User: How can a small helical binder cover a surface that mixes greasy leucines with arginines and acidic side chains, all of whose charges need water or a partner? The target is a MarR family transcriptional regulator from Streptosporangiales, and the minibinder has 69 residues.

Target: MVWTTRRSSPTRVSRVRHTGGGGAVRCRSVTRSTLSATELTVWRTLLRAEARISRRLQADLLDRHDLALGAYDVLTHLGEAPCGRLRMNDLADRVLLSRSGLTRLVDRLQGEGLVDRQTCTSDARGLYAVLTPAGRERLAEATPTYRQGVRDAMLGALDEPDLRALGALLGRLADEPEPVRPQV

Starting binder: GYPEFKKAFLAAYEATSDEHTKTYLDLVSAGASDEELEATQDAFNELQDEMNDFFFDMKDYYRELARRQ

Structure prediction before any mutation:
Amino acid sequence: MVWTTRRSSPTRVSRVRHTGGGGAVRCRSVTRSTLSATELTVWRTLLRAEARISRRLQADLLDRHDLALGAYDVLTHLGEAPCGRLRMNDLADRVLLSRSGLTRLVDRLQGEGLVDRQTCTSDARGLYAVLTPAGRERLAEATPTYRQGVRDAMLGALDEPDLRALGALLGRLADEPEPVRPQV
Amino acid sequence: GYPEFKKAFLAAYEATSDEHTKTYLDLVSAGASDEELEATQDAFNELQDEMNDFFFDMKDYYRELARRQ
């Protein structure tokens, strides 16, 4: 699922600076407010492609594992976290859900025995979501289905050189900080 | 039964996702503000939360029905 709550506005002031000499650096929102027709087309097509991939993954996970894609996403983030646990706020940021939406989803996963909650007595703010052994097993069972769905959606439409070219082009469009860490 | 429900649920998920994608892209093309784009996304996320709740409720219903067999 692609979230756009962090999406840069055409009118958003950026930290882009053109001069470093002893004067004030002028912020120019205009350099960030315009996309070429080609860039806009690529952006729109990216959003559509992501939606199609997400639908395929949702269908595969529901059919084979009775597991919604959002639930799989929660289990994945917990499985990647140290000791299989995250603070609820940190989990919400990673899955791009409101705190209330995440709370309802975690309640359902807890009812299925896949996630627990823990409080940390040494941290008054500490409410953690914790992946249970059953949740870890469920994640391991679903991950091959998820990975195959991604592979089918990507490889069915693009060969390896095309995938590399797309990645390079998307990287050149991004104004955000460095690329994702190499541990992919 | 449950297989038919899953198929109907997926169809509803696809329809609402398609409608959102079209609405969102139309707003982008029209130059909508960040606030309007964010509000549109938040409304869709809330709808998906409600759909997920319904899915879990129906999964529990069909599991209970199977136990009574």
């Amino acid at each position: 699922m692609v979230w756009t709550t962090r999406r840069s506005s055409p009118t958003r002031v950026s930290r882009v600076r053109h001069t470093g000499g002893g004067g004030a650096v002028r912020c120019r929102s205009v350099t960030r407010s315009t996309l070429s027709a080609t860039e806009l087309t690529v952006w729109r097509t990216l959003l559509r492609a992501e939606a199609r991939i997400s639908r395929r993954l949702q269908a595969d996970l529901l059919d084979r594992h009775d597991l919604a894609l959002g639930a799989y996403d929660v289990l994945t983030h917990l499985g990647e976290a140290p000791c299989g646990r995250l603070r609820m706020n940190d989990l919400a940021d990673r899955v791009l859900l409101s705190r209330s939406g995440l709370t309802r989803l975690v309640d359902r996963l807890q009812g299925e025995g896949l996630v627990d909650r823990q409080t940390c007595t040494s941290d008054a703010r500490g409410l953690y979501a914790v992946l249970t052994p059953a949740g870890r097993e469920r994640l391991a069972e679903a991950t091959p289905t998820y990975r195959q769905g991604v592979r089918d959606a990507m490889l069915g439409a693009l060969d390896e050189p095309d995938l590399r070219a797309l990645g390079a082009l998307l990287g050149r469009l991004a104004d955000e900080p460095e690329p994702v860490r190499p541990q992919v | 039964g449950y297989p038919e429900f899953k198929k109907a649920f997926l169809a509803a998920y696809e329809a609402t996702s398609d409608e959102h994608t079209k609405t969102y892209l139309d707003l982008v093309s029209a130059g909508a503000s960040d606030e309007e784009l964010e509000a549109t996304q938040d409304a869709f996320n809330e709808l998906q939360d409600e759909m997920n709740d319904f899915f879990f409720d129906m999964k529990d219903y069909y599991r209970e029905l199977a136990r009574r067999q």

Reply: It has to bury nonpolar surface without stranding those charges. Every structure and binding effect described here is computed, and none is measured. Each trial is compared with the template, the best design so far.

User: What happens with binder mutations Glu46 to Gln and Asp57 to Trp, both in helix 2?

Reply: Computed binding goes down. In the template, Glu46 forms a salt bridge with target Arg104, and Asp57 with target Arg108. The variant cannot be placed reliably on the target. Losing negative charge beside these arginines may be the cost, as may tryptophan's bulk, but the mutations cannot be judged separately.

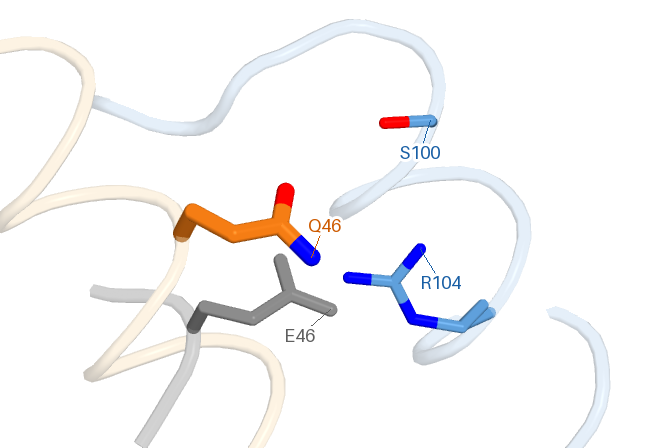
Glu46 to Gln, with the old side chain gray, the new one orange, and target Ser100 and Arg104 blue. Dashes in these pictures mark polar contacts in a single prediction; some don't hold up in repeat predictions, and the text doesn't count them.

User: What about Tyr13 to Leu in helix 1, with Phe55 to Lys in helix 2?

Reply: This pair sends computed binding down, so the template stays. Tyr13 originally lies against target Arg55 and Gln58, and Phe55 against target Leu62 and Asp66. The variant's position is too uncertain to describe new contacts. Removing both rings plausibly costs packing, though neither mutation can be blamed alone.

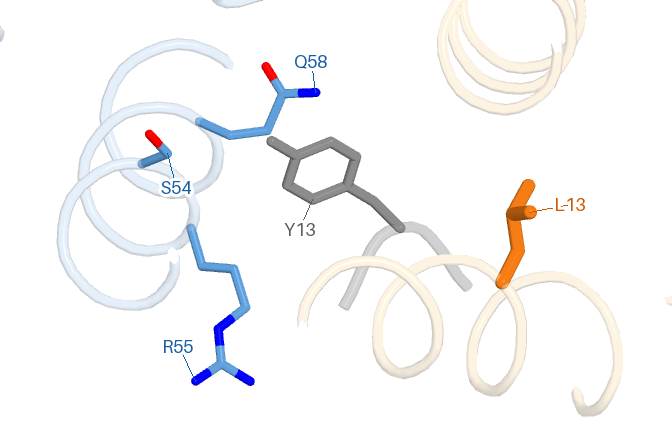
Tyr13 to Leu, overlaid on the template's pose, with target Ser54, Arg55 and Gln58.

User: And Asp34 to Ala, in helix 2?

Reply: Computed binding stays about level. Neither side chain keeps a lasting contact with the target, which suggests that this charge contributes little.

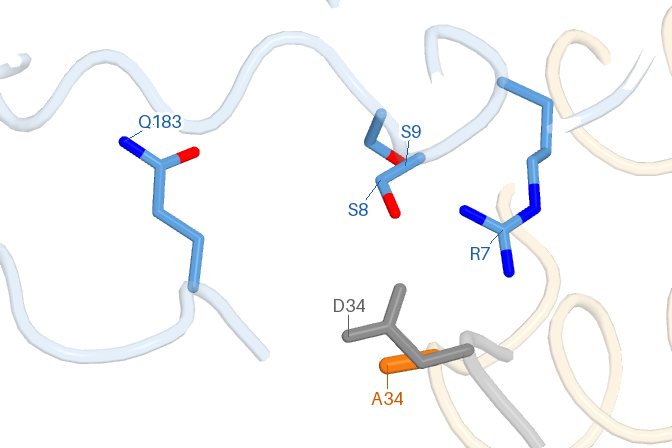
Asp34 to Ala, with target Arg7, Ser8, Ser9 and Gln183.

User: How does Asn45 to Leu, in the same helix, fare?

Reply: There is little change in computed binding. Asn45 only grazes target Trp3, and leucine only grazes target Leu96, while binder Asp49 gains contact with target Gly101. A hydrophobic side chain generally pays off when buried, and this one probably is not buried enough.

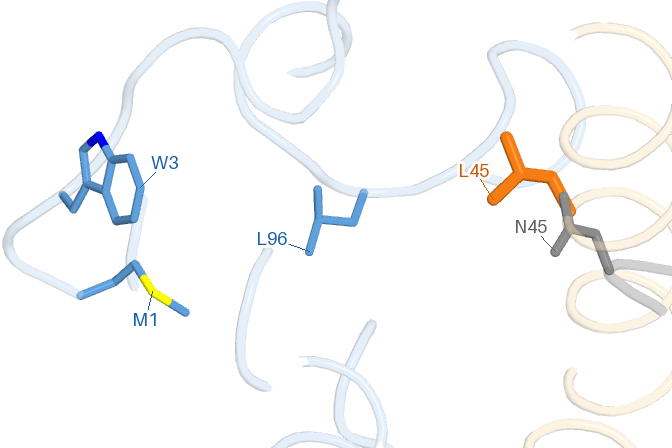
Asn45 to Leu, with target Met1, Trp3 and Leu96.

User: What does Glu14 to Gln do in helix 1?

Reply: It leaves computed binding about the same. Both side chains rest against target Arg55. Glutamine keeps glutamate's shape without its charge, so the charge appears dispensable in this template.

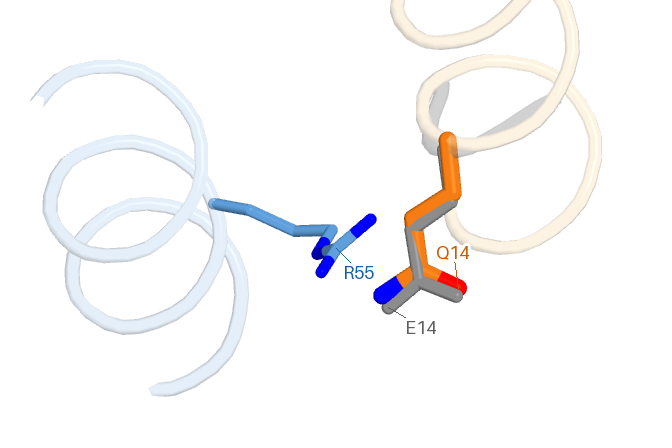
Glu14 to Gln, with target Arg55.

User: What follows from Lys59 to Glu, in helix 2?

Reply: Computed binding goes down. Lys59 donates a hydrogen bond to the backbone of target Asp66 and pairs with target Glu112, although it also lies near the positive target Arg138. No dependable arrangement emerges for the variant. Glutamate cannot donate that bond and would likely repel Glu112, which could explain the drop.

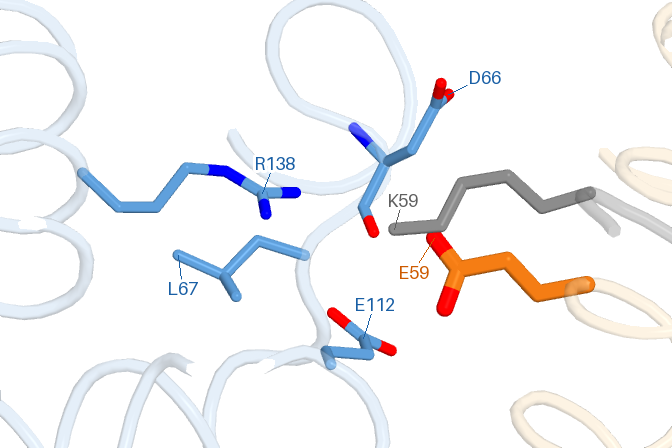
Lys59 to Glu, with target Asp66, Leu67, Glu112 and Arg138.

User: And Phe9 to Tyr, in helix 1?

Reply: Computed binding holds roughly steady, and the starting design remains the template. Either ring sits against target Leu62, so the added hydroxyl seems to be tolerated without helping. Binder Asp49 again picks up contact with target Gly101.

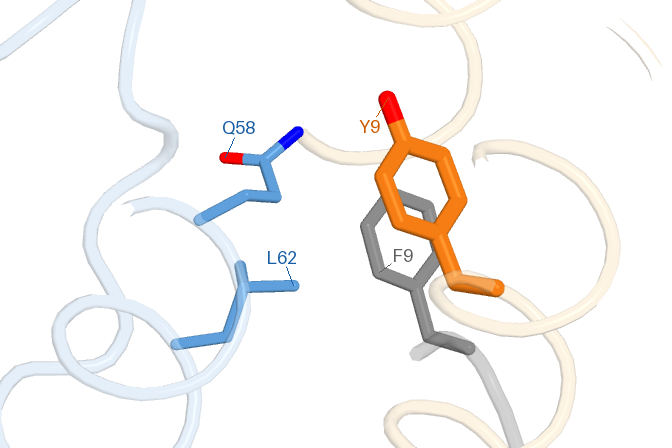
Phe9 to Tyr, with target Gln58 and Leu62.

User: What happens with Lys59 to Arg?

Reply: Computed binding goes up, and this variant becomes the template. Arginine keeps the salt bridge to target Glu112 and remains near target Arg138, but it lies against target Asp66 where lysine bonds to the backbone.

The binder also shifts. Its Lys6 meets target Asp63, its Leu10 meets target Leu62, and its Asn52 hydrogen bonds to target Gln58, while its Phe56 loses contact with Glu112. Together with the glutamate trial, this suggests that position 59 prefers positive charge, and that arginine's longer reach and broad tip allow a better fit.

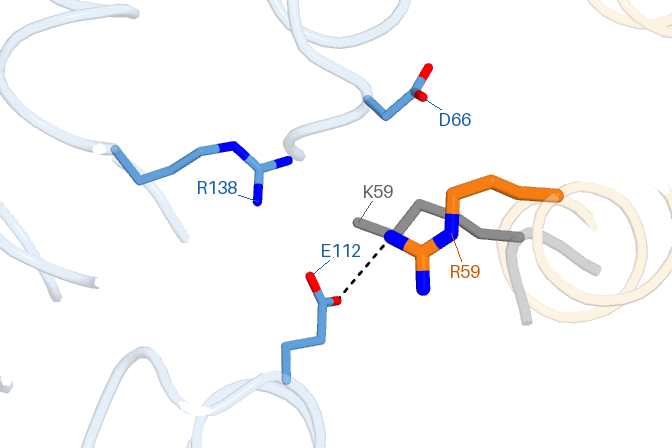
Lys59 to Arg, with target Asp66, Glu112 and Arg138.

User: How about Asp18 to Glu, in helix 1?

Reply: Computed binding goes up by a large margin, and Glu18 joins Arg59 in the template. Asp18 forms a salt bridge with target Arg55, whereas glutamate settles alongside that arginine. Arg55 gains hydrogen bonds to binder Thr21 and to both the backbone and side chain of binder Ser17. The charge is unchanged, so the extra methylene may work by letting Arg55 sit where neighboring groups can hold it.

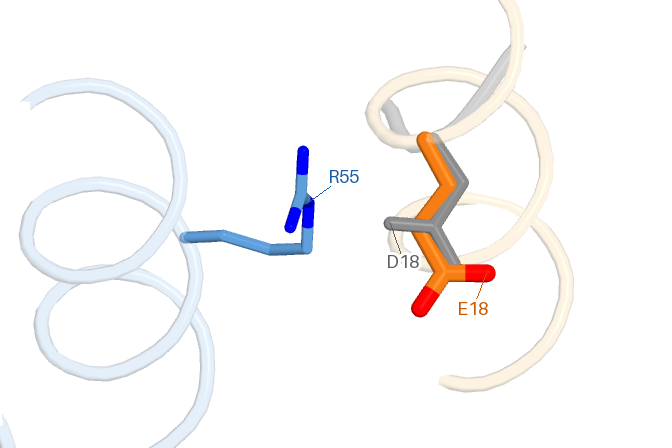
Asp18 to Glu, with target Arg55.

User: What about Tyr13 to Leu in helix 1, with Asn52 to Leu in helix 2?

Reply: With this pair computed binding goes up, and both mutations enter the template. Position 52 trades its hydrogen bond to target Gln58 for nonpolar contact with target Leu62 and Ala68. Leu13 only brushes target Gln58 and Leu62, giving up tyrosine's packing against Arg55 and Gln58. As the binder moves, its Glu14 forms a salt bridge with target Arg55, and its Ser17 loses its hydrogen bonds there.

Covering the hydrophobic patch with Leu52 is a plausible reason, but no trial isolates it. Leu13 now appears in both a rise and a fall, so its partner mutation or the template evidently matters.

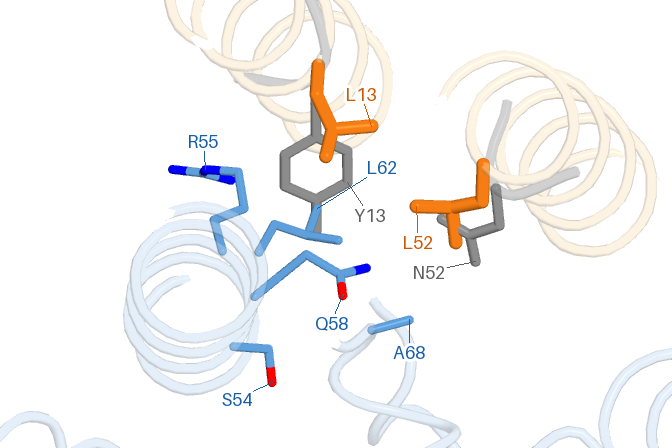
Asn52 to Leu and Tyr13 to Leu, with target Ser54, Arg55, Gln58, Leu62 and Ala68.

User: What does Gln48 to Glu do in helix 2?

Reply: Computed binding hardly moves, so the mutation is not kept. A faint contact with target Gln58 becomes a hydrogen bond, but the binder shifts and its Glu14 loses the bridge to target Arg55. The gain and loss may cancel.

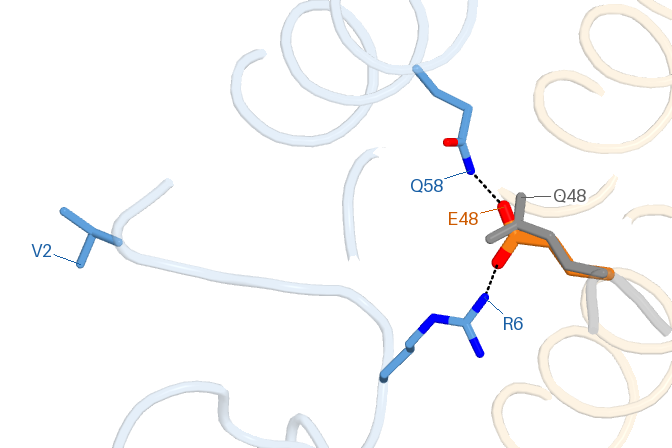
Gln48 to Glu, with target Val2, Arg6 and Gln58.

User: And Phe44 to Trp, in that helix too?

Reply: The trial gives similar computed binding. Neither ring engages the target consistently. A change in pose brings binder Phe56 against target Leu67, without evident benefit.

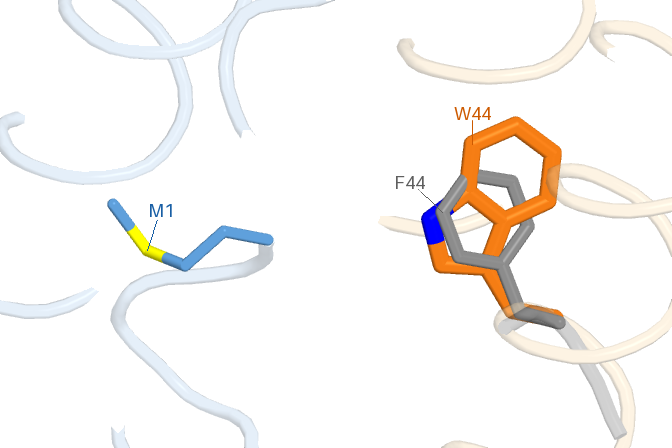
Phe44 to Trp, with target Met1.

User: How does Asp34 to Ala fare on the current template?

Reply: Once again computed binding is essentially unchanged, and position 34 has no stable partner before or after. The binder repositions, with its Gln41 meeting target Met1 and its Glu14 losing the bridge to target Arg55.

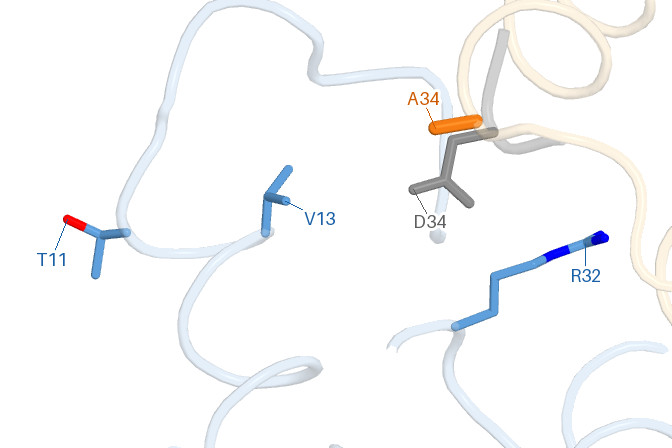
Asp34 to Ala, with target Thr11, Val13 and Arg32.

User: And Asp34 to Arg?

Reply: Computed binding remains about level. The pose moves, and arginine just skims target Thr5 and Arg6, where aspartate has no regular contact. Negative, neutral and positive side chains all fare alike, suggesting that this position lies outside the working interface.

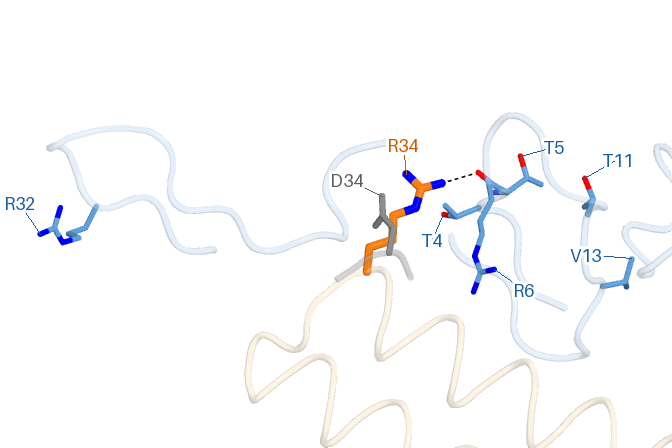
Asp34 to Arg, with target residues including Thr5, Arg6 and Arg32.

User: What happens with Asn45 to Asp?

Reply: No clear change appears in computed binding. Asn45 has no persistent contact in this template, and aspartate only just reaches target Arg7 in a shifted pose. That encounter is probably too loose for the opposite charges to help.

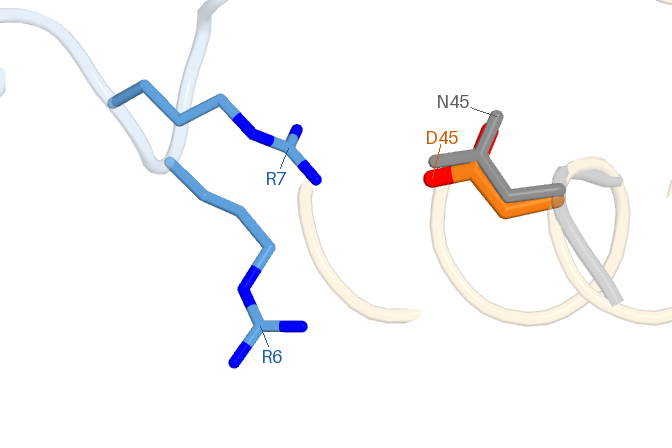
Asn45 to Asp, with target Arg6 and Arg7.

User: What about Ser33 to Ala, in the loop between the helices?

Reply: Computed binding stays much as it is. Serine's glancing contact with target Arg32 disappears and the binder shifts, so the hydroxyl seems to add little.

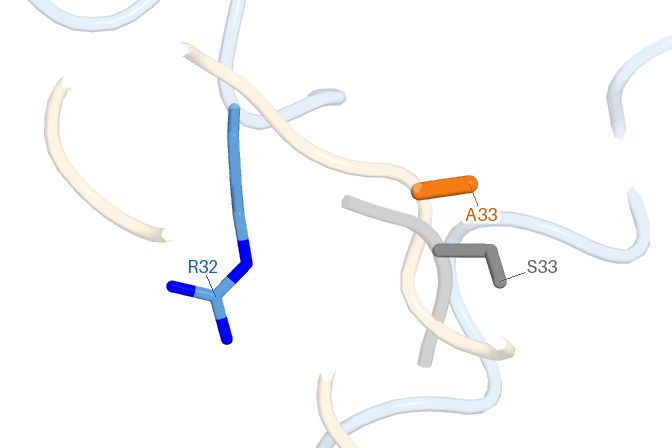
Ser33 to Ala, with target Arg32.

User: Which design is best overall?

Reply: It is the template carrying Lys59 to Arg, Asp18 to Glu, Tyr13 to Leu and Asn52 to Leu. Its computed binding is far above that of the start, and its interface is predicted with confidence.

Final binder: GYPEFKKAFLAALEATSEEHTKTYLDLVSAGASDEELEATQDAFNELQDEMLDFFFDMRDYYRELARRQ

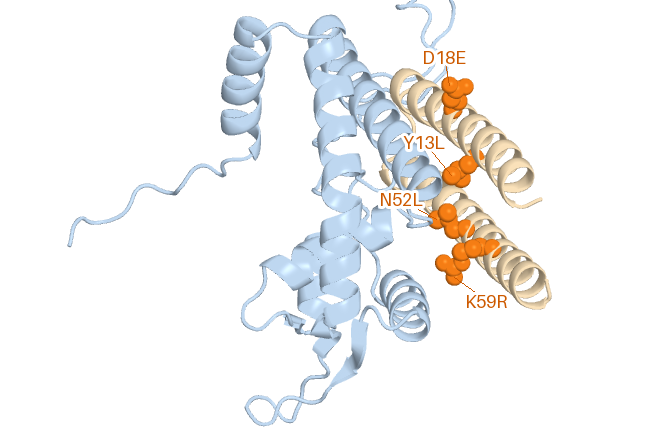
The final complex, with the target pale blue, the binder pale orange, and side chains that differ from the start as orange spheres.

User: So what does this target want from a binder?

Reply: The predictions favor nonpolar contacts bordered by matched charges. Binder Leu10, Leu52 and Phe55 gather around target Leu62, Leu52 and Phe56 cover target Ala68, and Leu25 lies against target Leu47.

Around the target's acidic residues, they favor positive side chains: arginine at binder position 59 for target Glu112, with binder Lys6 and Arg63 pairing with target Asp66. Target Arg104 and Arg108 are met by acids, binder Asp49 and Asp53, although no trial tests those positions. Near target Arg55, glutamate is strongly favored over aspartate at binder position 18, even though binder Glu14, Ser17 and Thr21 make the steady contacts in the final model.

The predictions disfavor an acid at binder position 59, replacing the acids at 46 and 57 together with glutamine and tryptophan, and combining leucine at 13 with lysine at 55. Mutations at the peripheral positions 33, 34, 44 and 45 make little computed difference.